A single phenylalanine is the only aromatic residue in this binding site, a helical surface that mixes aliphatic side chains with glutamines and acidic groups. The target is a sensor of an ECF-type sigma factor from Bacteroidota, possibly one domain of it, and the design is a 71-residue minibinder.

Target: MKTRIAFFIILVSSAFTAQSQDKVMLEMLKRDLKAETRAIVAEAMNVAPAKETEFWRVYSEMEVELDALIDKRAGNIQKFAENYTNLTDDVIDDLAKTYFDIEATRLKIFKKYYKRMTKIIGKKPAARFIQIMDQIQLLIDVQIAAEEPLIE

Starting binder: MKSKNKFKIRLIRLMLTIVKYKKEMLKKMFKKSKDKSKKSIKEFNKRLSKLNKLEKKLRKLKREIKKEDEK

Predicted starting complex, target first:
Amino acid sequence: MKTRIAFFIILVSSAFTAQSQDKVMLEMLKRDLKAETRAIVAEAMNVAPAKETEFWRVYSEMEVELDALIDKRAGNIQKFAENYTNLTDDVIDDLAKTYFDIEATRLKIFKKYYKRMTKIIGKKPAARFIQIMDQIQLLIDVQIAAEEPLIE
Amino acid sequence: MKSKNKFKIRLIRLMLTIVKYKKEMLKKMFKKSKDKSKKSIKEFNKRLSKLNKLEKKLRKLKREIKKEDEK
């Protein structure tokens, strides 16, 4: 197995598995990323003081839904890593279907919270909020993709 | 500080957080690895060096944005 592939497999196994020590590192990563994301949103959004409590309450609900999606993505990455040296057509199809489900679910969450935020802070600020969340997700996605080998 | 520059600094902090965890995972992976060959050590050092260089570039960019904002 090439060293880049071994690094990816071990990295994914160490960071995203359900083993107790690796679980702790994944939870710390998720916590730190959520804290940085919240700080970015706070910095970039000029929410009126009268709306701040409700904005952050709805934001926290979105965080919970996105957290479940992070776990699903981590599981799919682990499956790819575990099967990388023997990717059957059935495994490839399952990885692809799960990827499509993750992206579809993320879009549904973004649509849901655009609508909910619109009611609280109006259409322009809600759209700005979605832009910010999308830019953060793109940065995270690029970092994940940089570690993944292409299917041979 | 300009709102655009504060936003950029926050995005850089997000990136630094990700690099921090990549470095921690890389070190943990190498510590647990059964393969301690010269080739494996060389690959570990190469990957760690890339992450250290990225971290340095991000911290430099952060400082430059702060200096620009202070003028």

Every structure and binding verdict here is computed, not measured.

The binder's first helix makes most of the contacts. Its F7, L11, L14 and I18 cover a hydrophobic strip that includes target I40, I132, L139 and I140. Farther along, Y21 lies against target M28, L29 and D32, and lysines pair with target D22, D32 and E147. The second helix touches the target's N-terminal end. Residues belong to the binder unless marked as the target's, and each step is compared with the baseline, the best design so far.

Step 1 is F7D+K28R, whose predicted interface is far worse than that of the start. F7 had rested on target I40, A44 and I132, and K28 had formed a salt bridge with target D22. The variant cannot be placed reliably, so there are no new contacts to read. Since arginine conserves the charge at 28, the likelier culprit is a carboxylate set against a hydrophobic patch. The start remains the baseline.

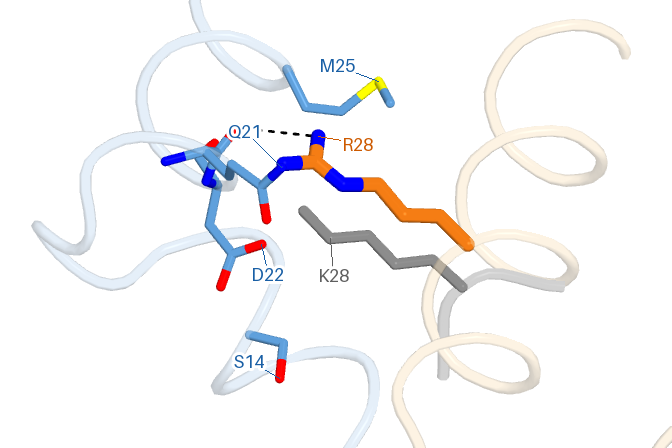
K28R, with the old side chain in gray, the new one in orange, and target S14, Q21, D22 and M25 in blue. Dashes in these pictures mark polar contacts in a single prediction; a bond that most other predictions lack is treated as absent in the text.

In step 2, grafting F7K+L11M onto the baseline leaves its modelled grip about the same. K7 gives up the ring's packing but hydrogen-bonds to target Q135, while M11 keeps target I40 and L139 and adds target I136. The gains may offset the loss, and neither substitution is kept.

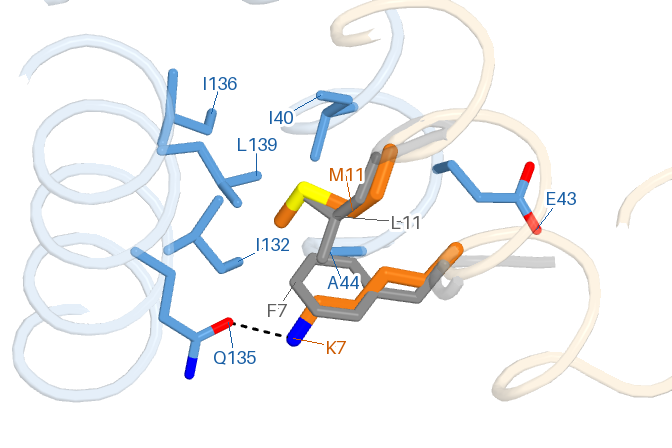
F7K+L11M among target I40, A44, I132, Q135, I136 and L139.

Step 3, K32R+E43I, is predicted to preserve affinity. R32 retains the salt bridge to target D22 and adds a hydrogen bond to target Q21, whereas I43 loses the glutamate's contact with target T3. These trades at the edge of the site leave the baseline as it is.

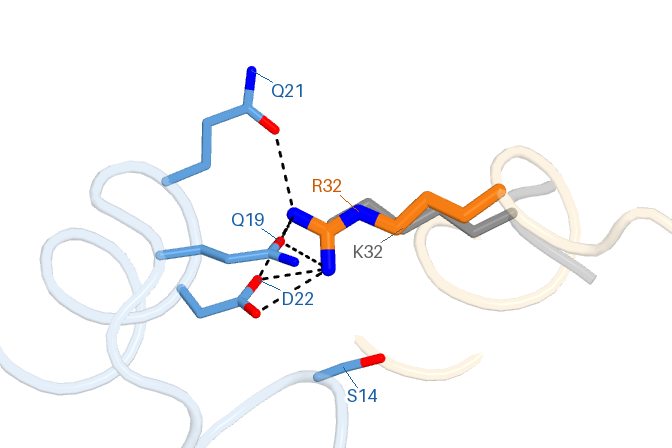
K32R near target Q21 and D22.

In step 4, M25F+K28N is computed to be an affinity-enhancing change. F25 packs against target L11 and M25, as the methionine did, though it no longer reaches target A15. N28 exchanges contacts with target Q21 and D22 for one with target M25, which Y21 now touches too. A rigid ring and closer packing around that target methionine may outweigh the lost salt bridge, but the credit cannot be divided. Both substitutions enter the baseline.

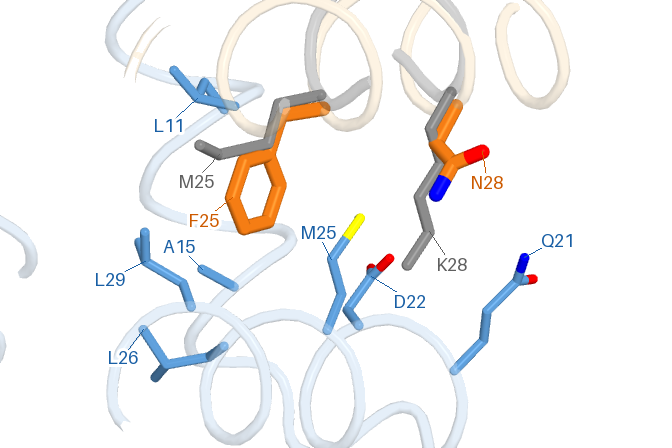
M25F+K28N with target L11, A15, Q21, D22 and M25.

With F7Y+Y21H introduced in step 5, predicted affinity rises sharply. Y7 keeps the packing on target I40, A44 and I132 and adds a hydrogen bond to target Q135, combining what phenylalanine and lysine each offered. H21 holds on to target M28, L29 and D32, including the hydrogen bond to the aspartate, but loses target M25 and the bond to the backbone of target M28. Between the two, L14 gains target I136 and T17 bonds to target E36, while M15 leaves target Q143. Perhaps the smaller ring at 21 lets the helix settle differently. The pair is carried forward.

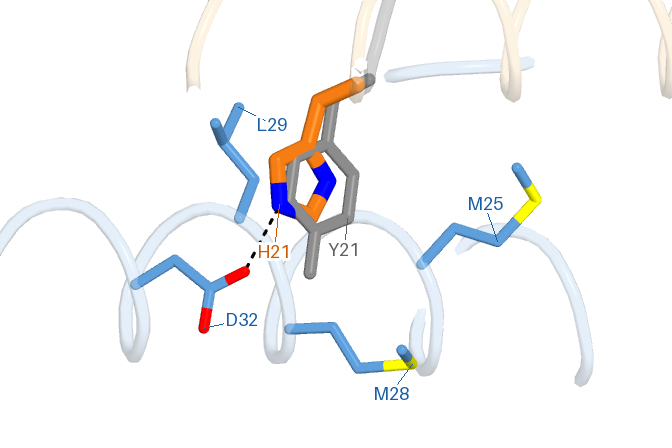
Y21H beside target M25, M28, L29 and D32.

For step 6, modelling suggests that upon Y7E+F25M the binder loses much of its affinity. Y7 had covered the patch around target I40, and F25, in this baseline, target A15, M25 and L29. No dependable bound arrangement emerges without them. Both acidic residues tried at 7 have now accompanied this result, whereas lysine did not, which suggests that negative charge is the trouble, possibly because target E43 is close. Losing the ring at 25 may contribute, and the variant is dropped.

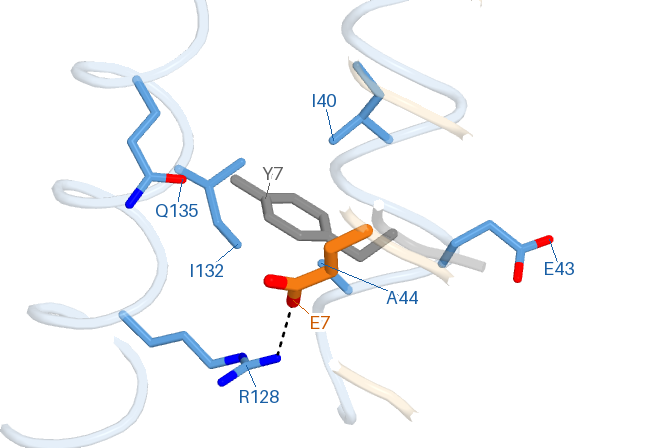
Y7E with target I40, E43, A44, I132 and Q135.

Step 7 is L14V+K20E, and its predicted interface is worse than the baseline's. L14 had fitted among target E36, I40, I136 and L139, while the shorter valine only grazes the surface. E20 loses the salt bridge to target D32 and brings a like charge near it. Either loss could explain the result, and a new salt bridge from R10 to target E43 does not make up for them. The baseline stands.

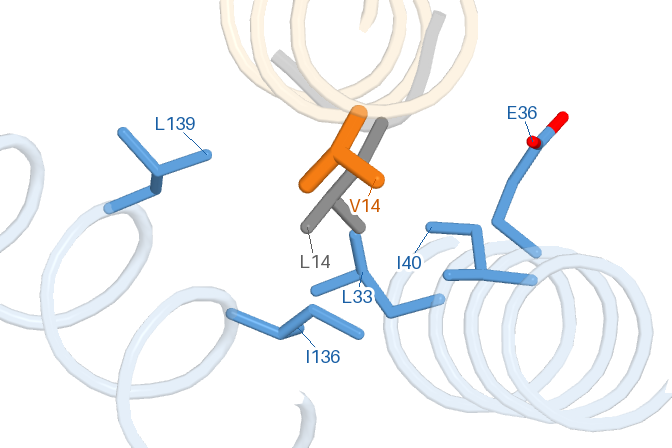
L14V among target L33, E36, I40, I136 and L139.

In step 8, adding K22T+N28K loosens the modelled grip. K22 had both bonded to the backbone of target Q143 and paired with target E147, and threonine reaches neither. K28 still touches target M25 but lacks the hydrogen bond that N28 by now makes to target D22. The loss of these polar links is the probable cost, so K22 and N28 stay.

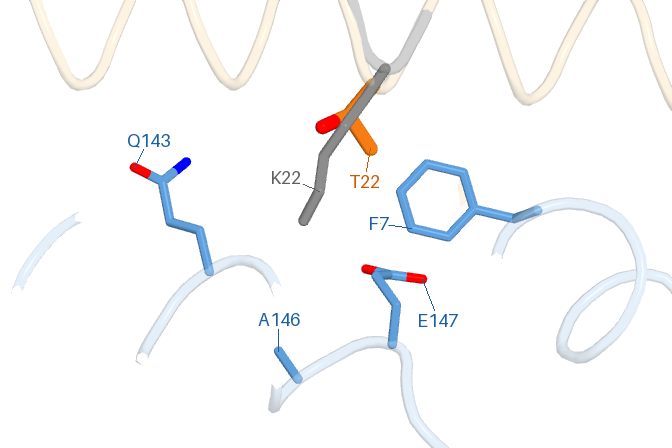
K22T near target F7, Q143, A146 and E147.

Step 9, F30W+R47Q, is classed by the prediction as affinity-preserving. Neither ring at 30 makes a lasting contact here. Q47 stays on target F7 but gives up the arginine's bond to the backbone of target R4 and its salt bridge to target E147. The bridge from K20 to target D32 also goes, so these links appear dispensable. The baseline is unchanged.

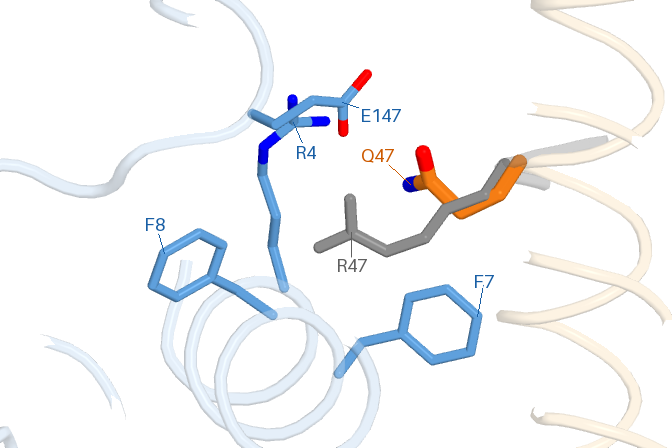
R47Q with target R4, F7, F8 and E147.

In step 10, E24I+K32M is an affinity-neutral change in the model. Position 24 only brushes target M25 with either side chain. M32 forfeits the salt bridge to target D22 and just skims target Q21. A peripheral ion pair competes with water, which may be why its removal matters so little. Neither substitution is adopted.

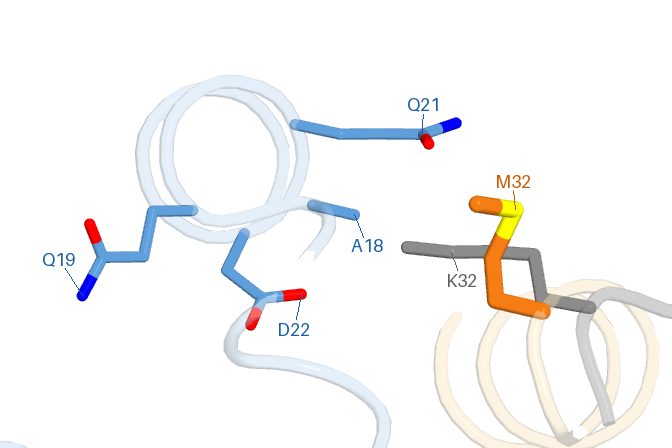
K32M near target A18, Q19, Q21 and D22.

With M15N+N28Y in place in step 11, expected affinity holds steady. N15 swaps packing on target L139 for a hydrogen bond to target Q143. Y28 keeps the hydrogen bond to target D22 and spreads over target Q21, D22 and M25. The wider contact brings no evident net gain, and the baseline is retained.

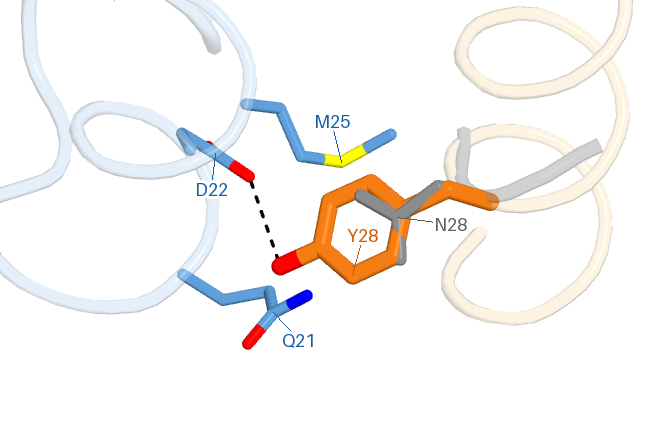
N28Y against target Q21, D22 and M25.

In step 12, modelling indicates that E24P+F25P costs the binder affinity. P24 makes no stable contact, and P25 keeps target A15 and M25 but loses target L29. Proline lacks the amide hydrogen that a helix needs, so two in a row probably distort this stretch. In keeping with that, N28 comes off target M25 and K32 loses its bridge to target D22. The prolines are discarded.

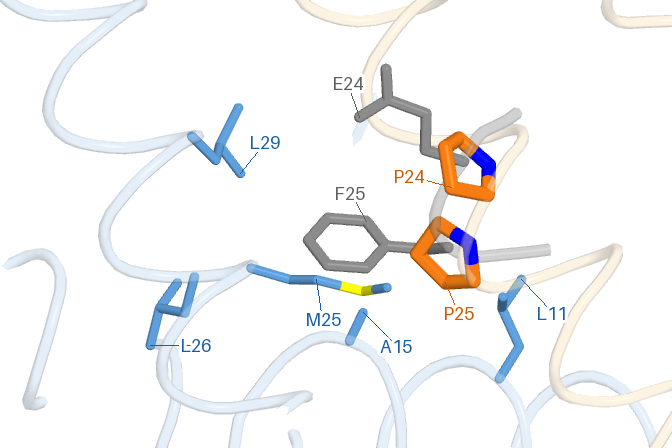
E24P+F25P with target L11, A15, M25 and L29.

Step 13 is F30L+E43D, with a predicted interface about equal to the baseline's. L30, like the phenylalanine, has no steady partner. D43 leaves target F7 and hydrogen-bonds to target T3, apparently an even exchange. Nothing is carried forward.

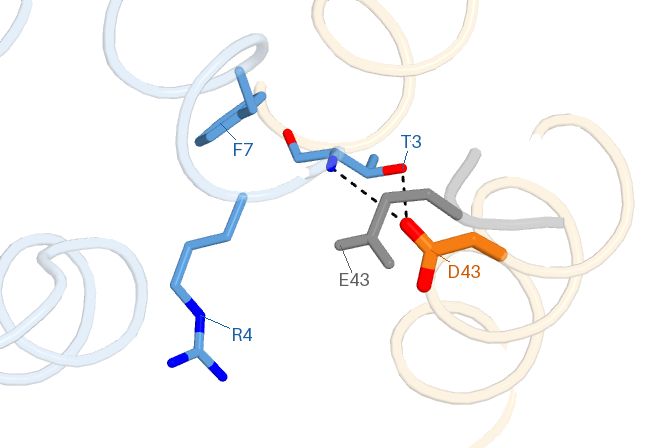
E43D beside target T3, R4 and F7.

In step 14, grafting on H21N+F25M greatly weakens the computed grip. N21 touches only target L29, having lost target M28 and the hydrogen bond to target D32. The methionine at 25 touches target L11 in place of target A15, M25 and L29. Removing rings on successive helical turns seems to leave the middle of the site poorly covered, though the share of each is unknown. The baseline keeps both rings.

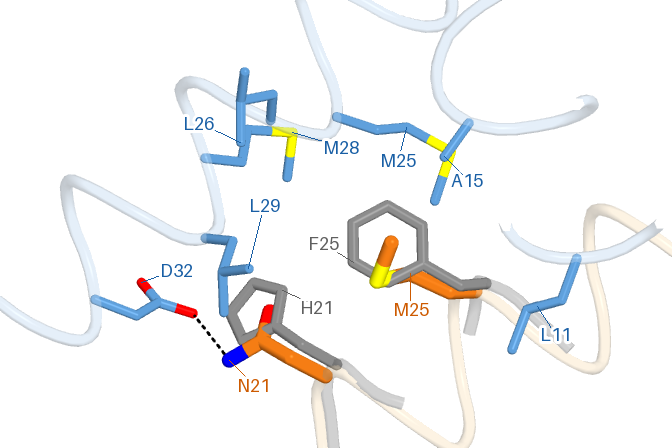
H21N+F25M with target L11, A15, M25, M28, L29 and D32.

Step 15, M15Q+M29A, is predicted to enhance affinity. Q15 lies on target L139 just as the methionine did. A29 keeps only target L11, where M29 had also touched target F7, I10 and S14. The contacts do not explain the gain, although alanine's preference for helices or relief of crowding might play a part. This pair joins the baseline.

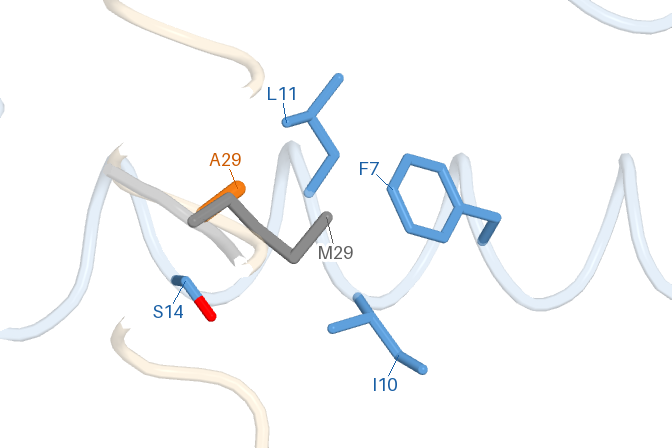
M29A near target F7, I10, L11 and S14.

In step 16, H21I+K39Q is computed to be a strongly affinity-reducing change. Position 39 hardly meets target T3 before or after, which points to 21. I21 retains target L29 but loses target M28 and D32, the same pattern as asparagine, and this time with F25 present. Histidine and tyrosine both hydrogen-bond to that aspartate, so the position seems to need a donor with enough reach and a flat face for packing. The variant is set aside.

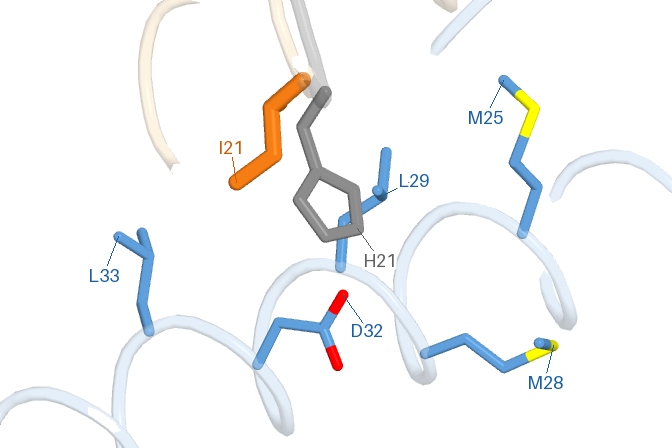
H21I with target M28, L29, D32 and L33.

The best design is therefore the one from step 15, carrying F7Y+M15Q+Y21H+M25F+K28N+M29A. It is predicted to bind far better than the start, and its interface is modelled with confidence.

Final binder: MKSKNKYKIRLIRLQLTIVKHKKEFLKNAFKKSKDKSKKSIKEFNKRLSKLNKLEKKLRKLKREIKKEDEK

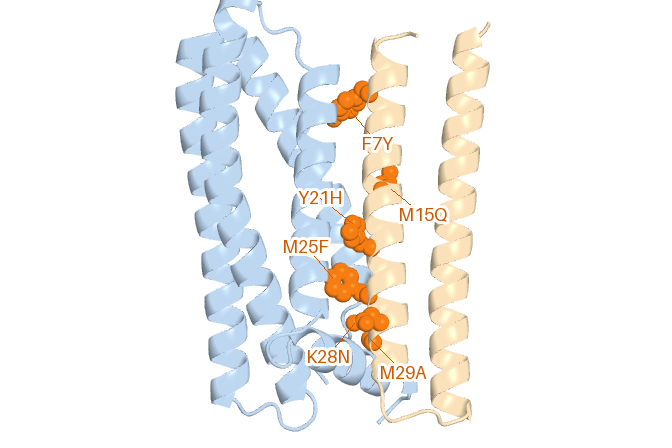
The final complex, with the target in pale blue, the binder in pale orange and the side chains that differ from the start as orange spheres.

What the predictions favor against this target is a long helix with a hydrophobic face and well-placed hydrogen-bond donors. Because substitutions came in pairs, each preference is an inference. Position 7 does best with tyrosine, covering target I40, A44 and I132 while bonding to target Q135. Position 21 does best with histidine, lying on target M28 and L29 and bonding to target D32, and position 25 with phenylalanine over target M25 and L29. A full-length leucine at 14 fills the hydrophobic strip alongside L11 and I18, and a lysine at 22 reaches target Q143 and E147. Glutamine at 15, asparagine at 28 and alanine at 29 suit the model, while 30, 32, 43 and 47 tolerate the changes tried. The predictions argue against acidic residues at 7 and perhaps 20, shorter side chains at 14 or 22, removing the rings at 21 and 25, and proline within the binding helix.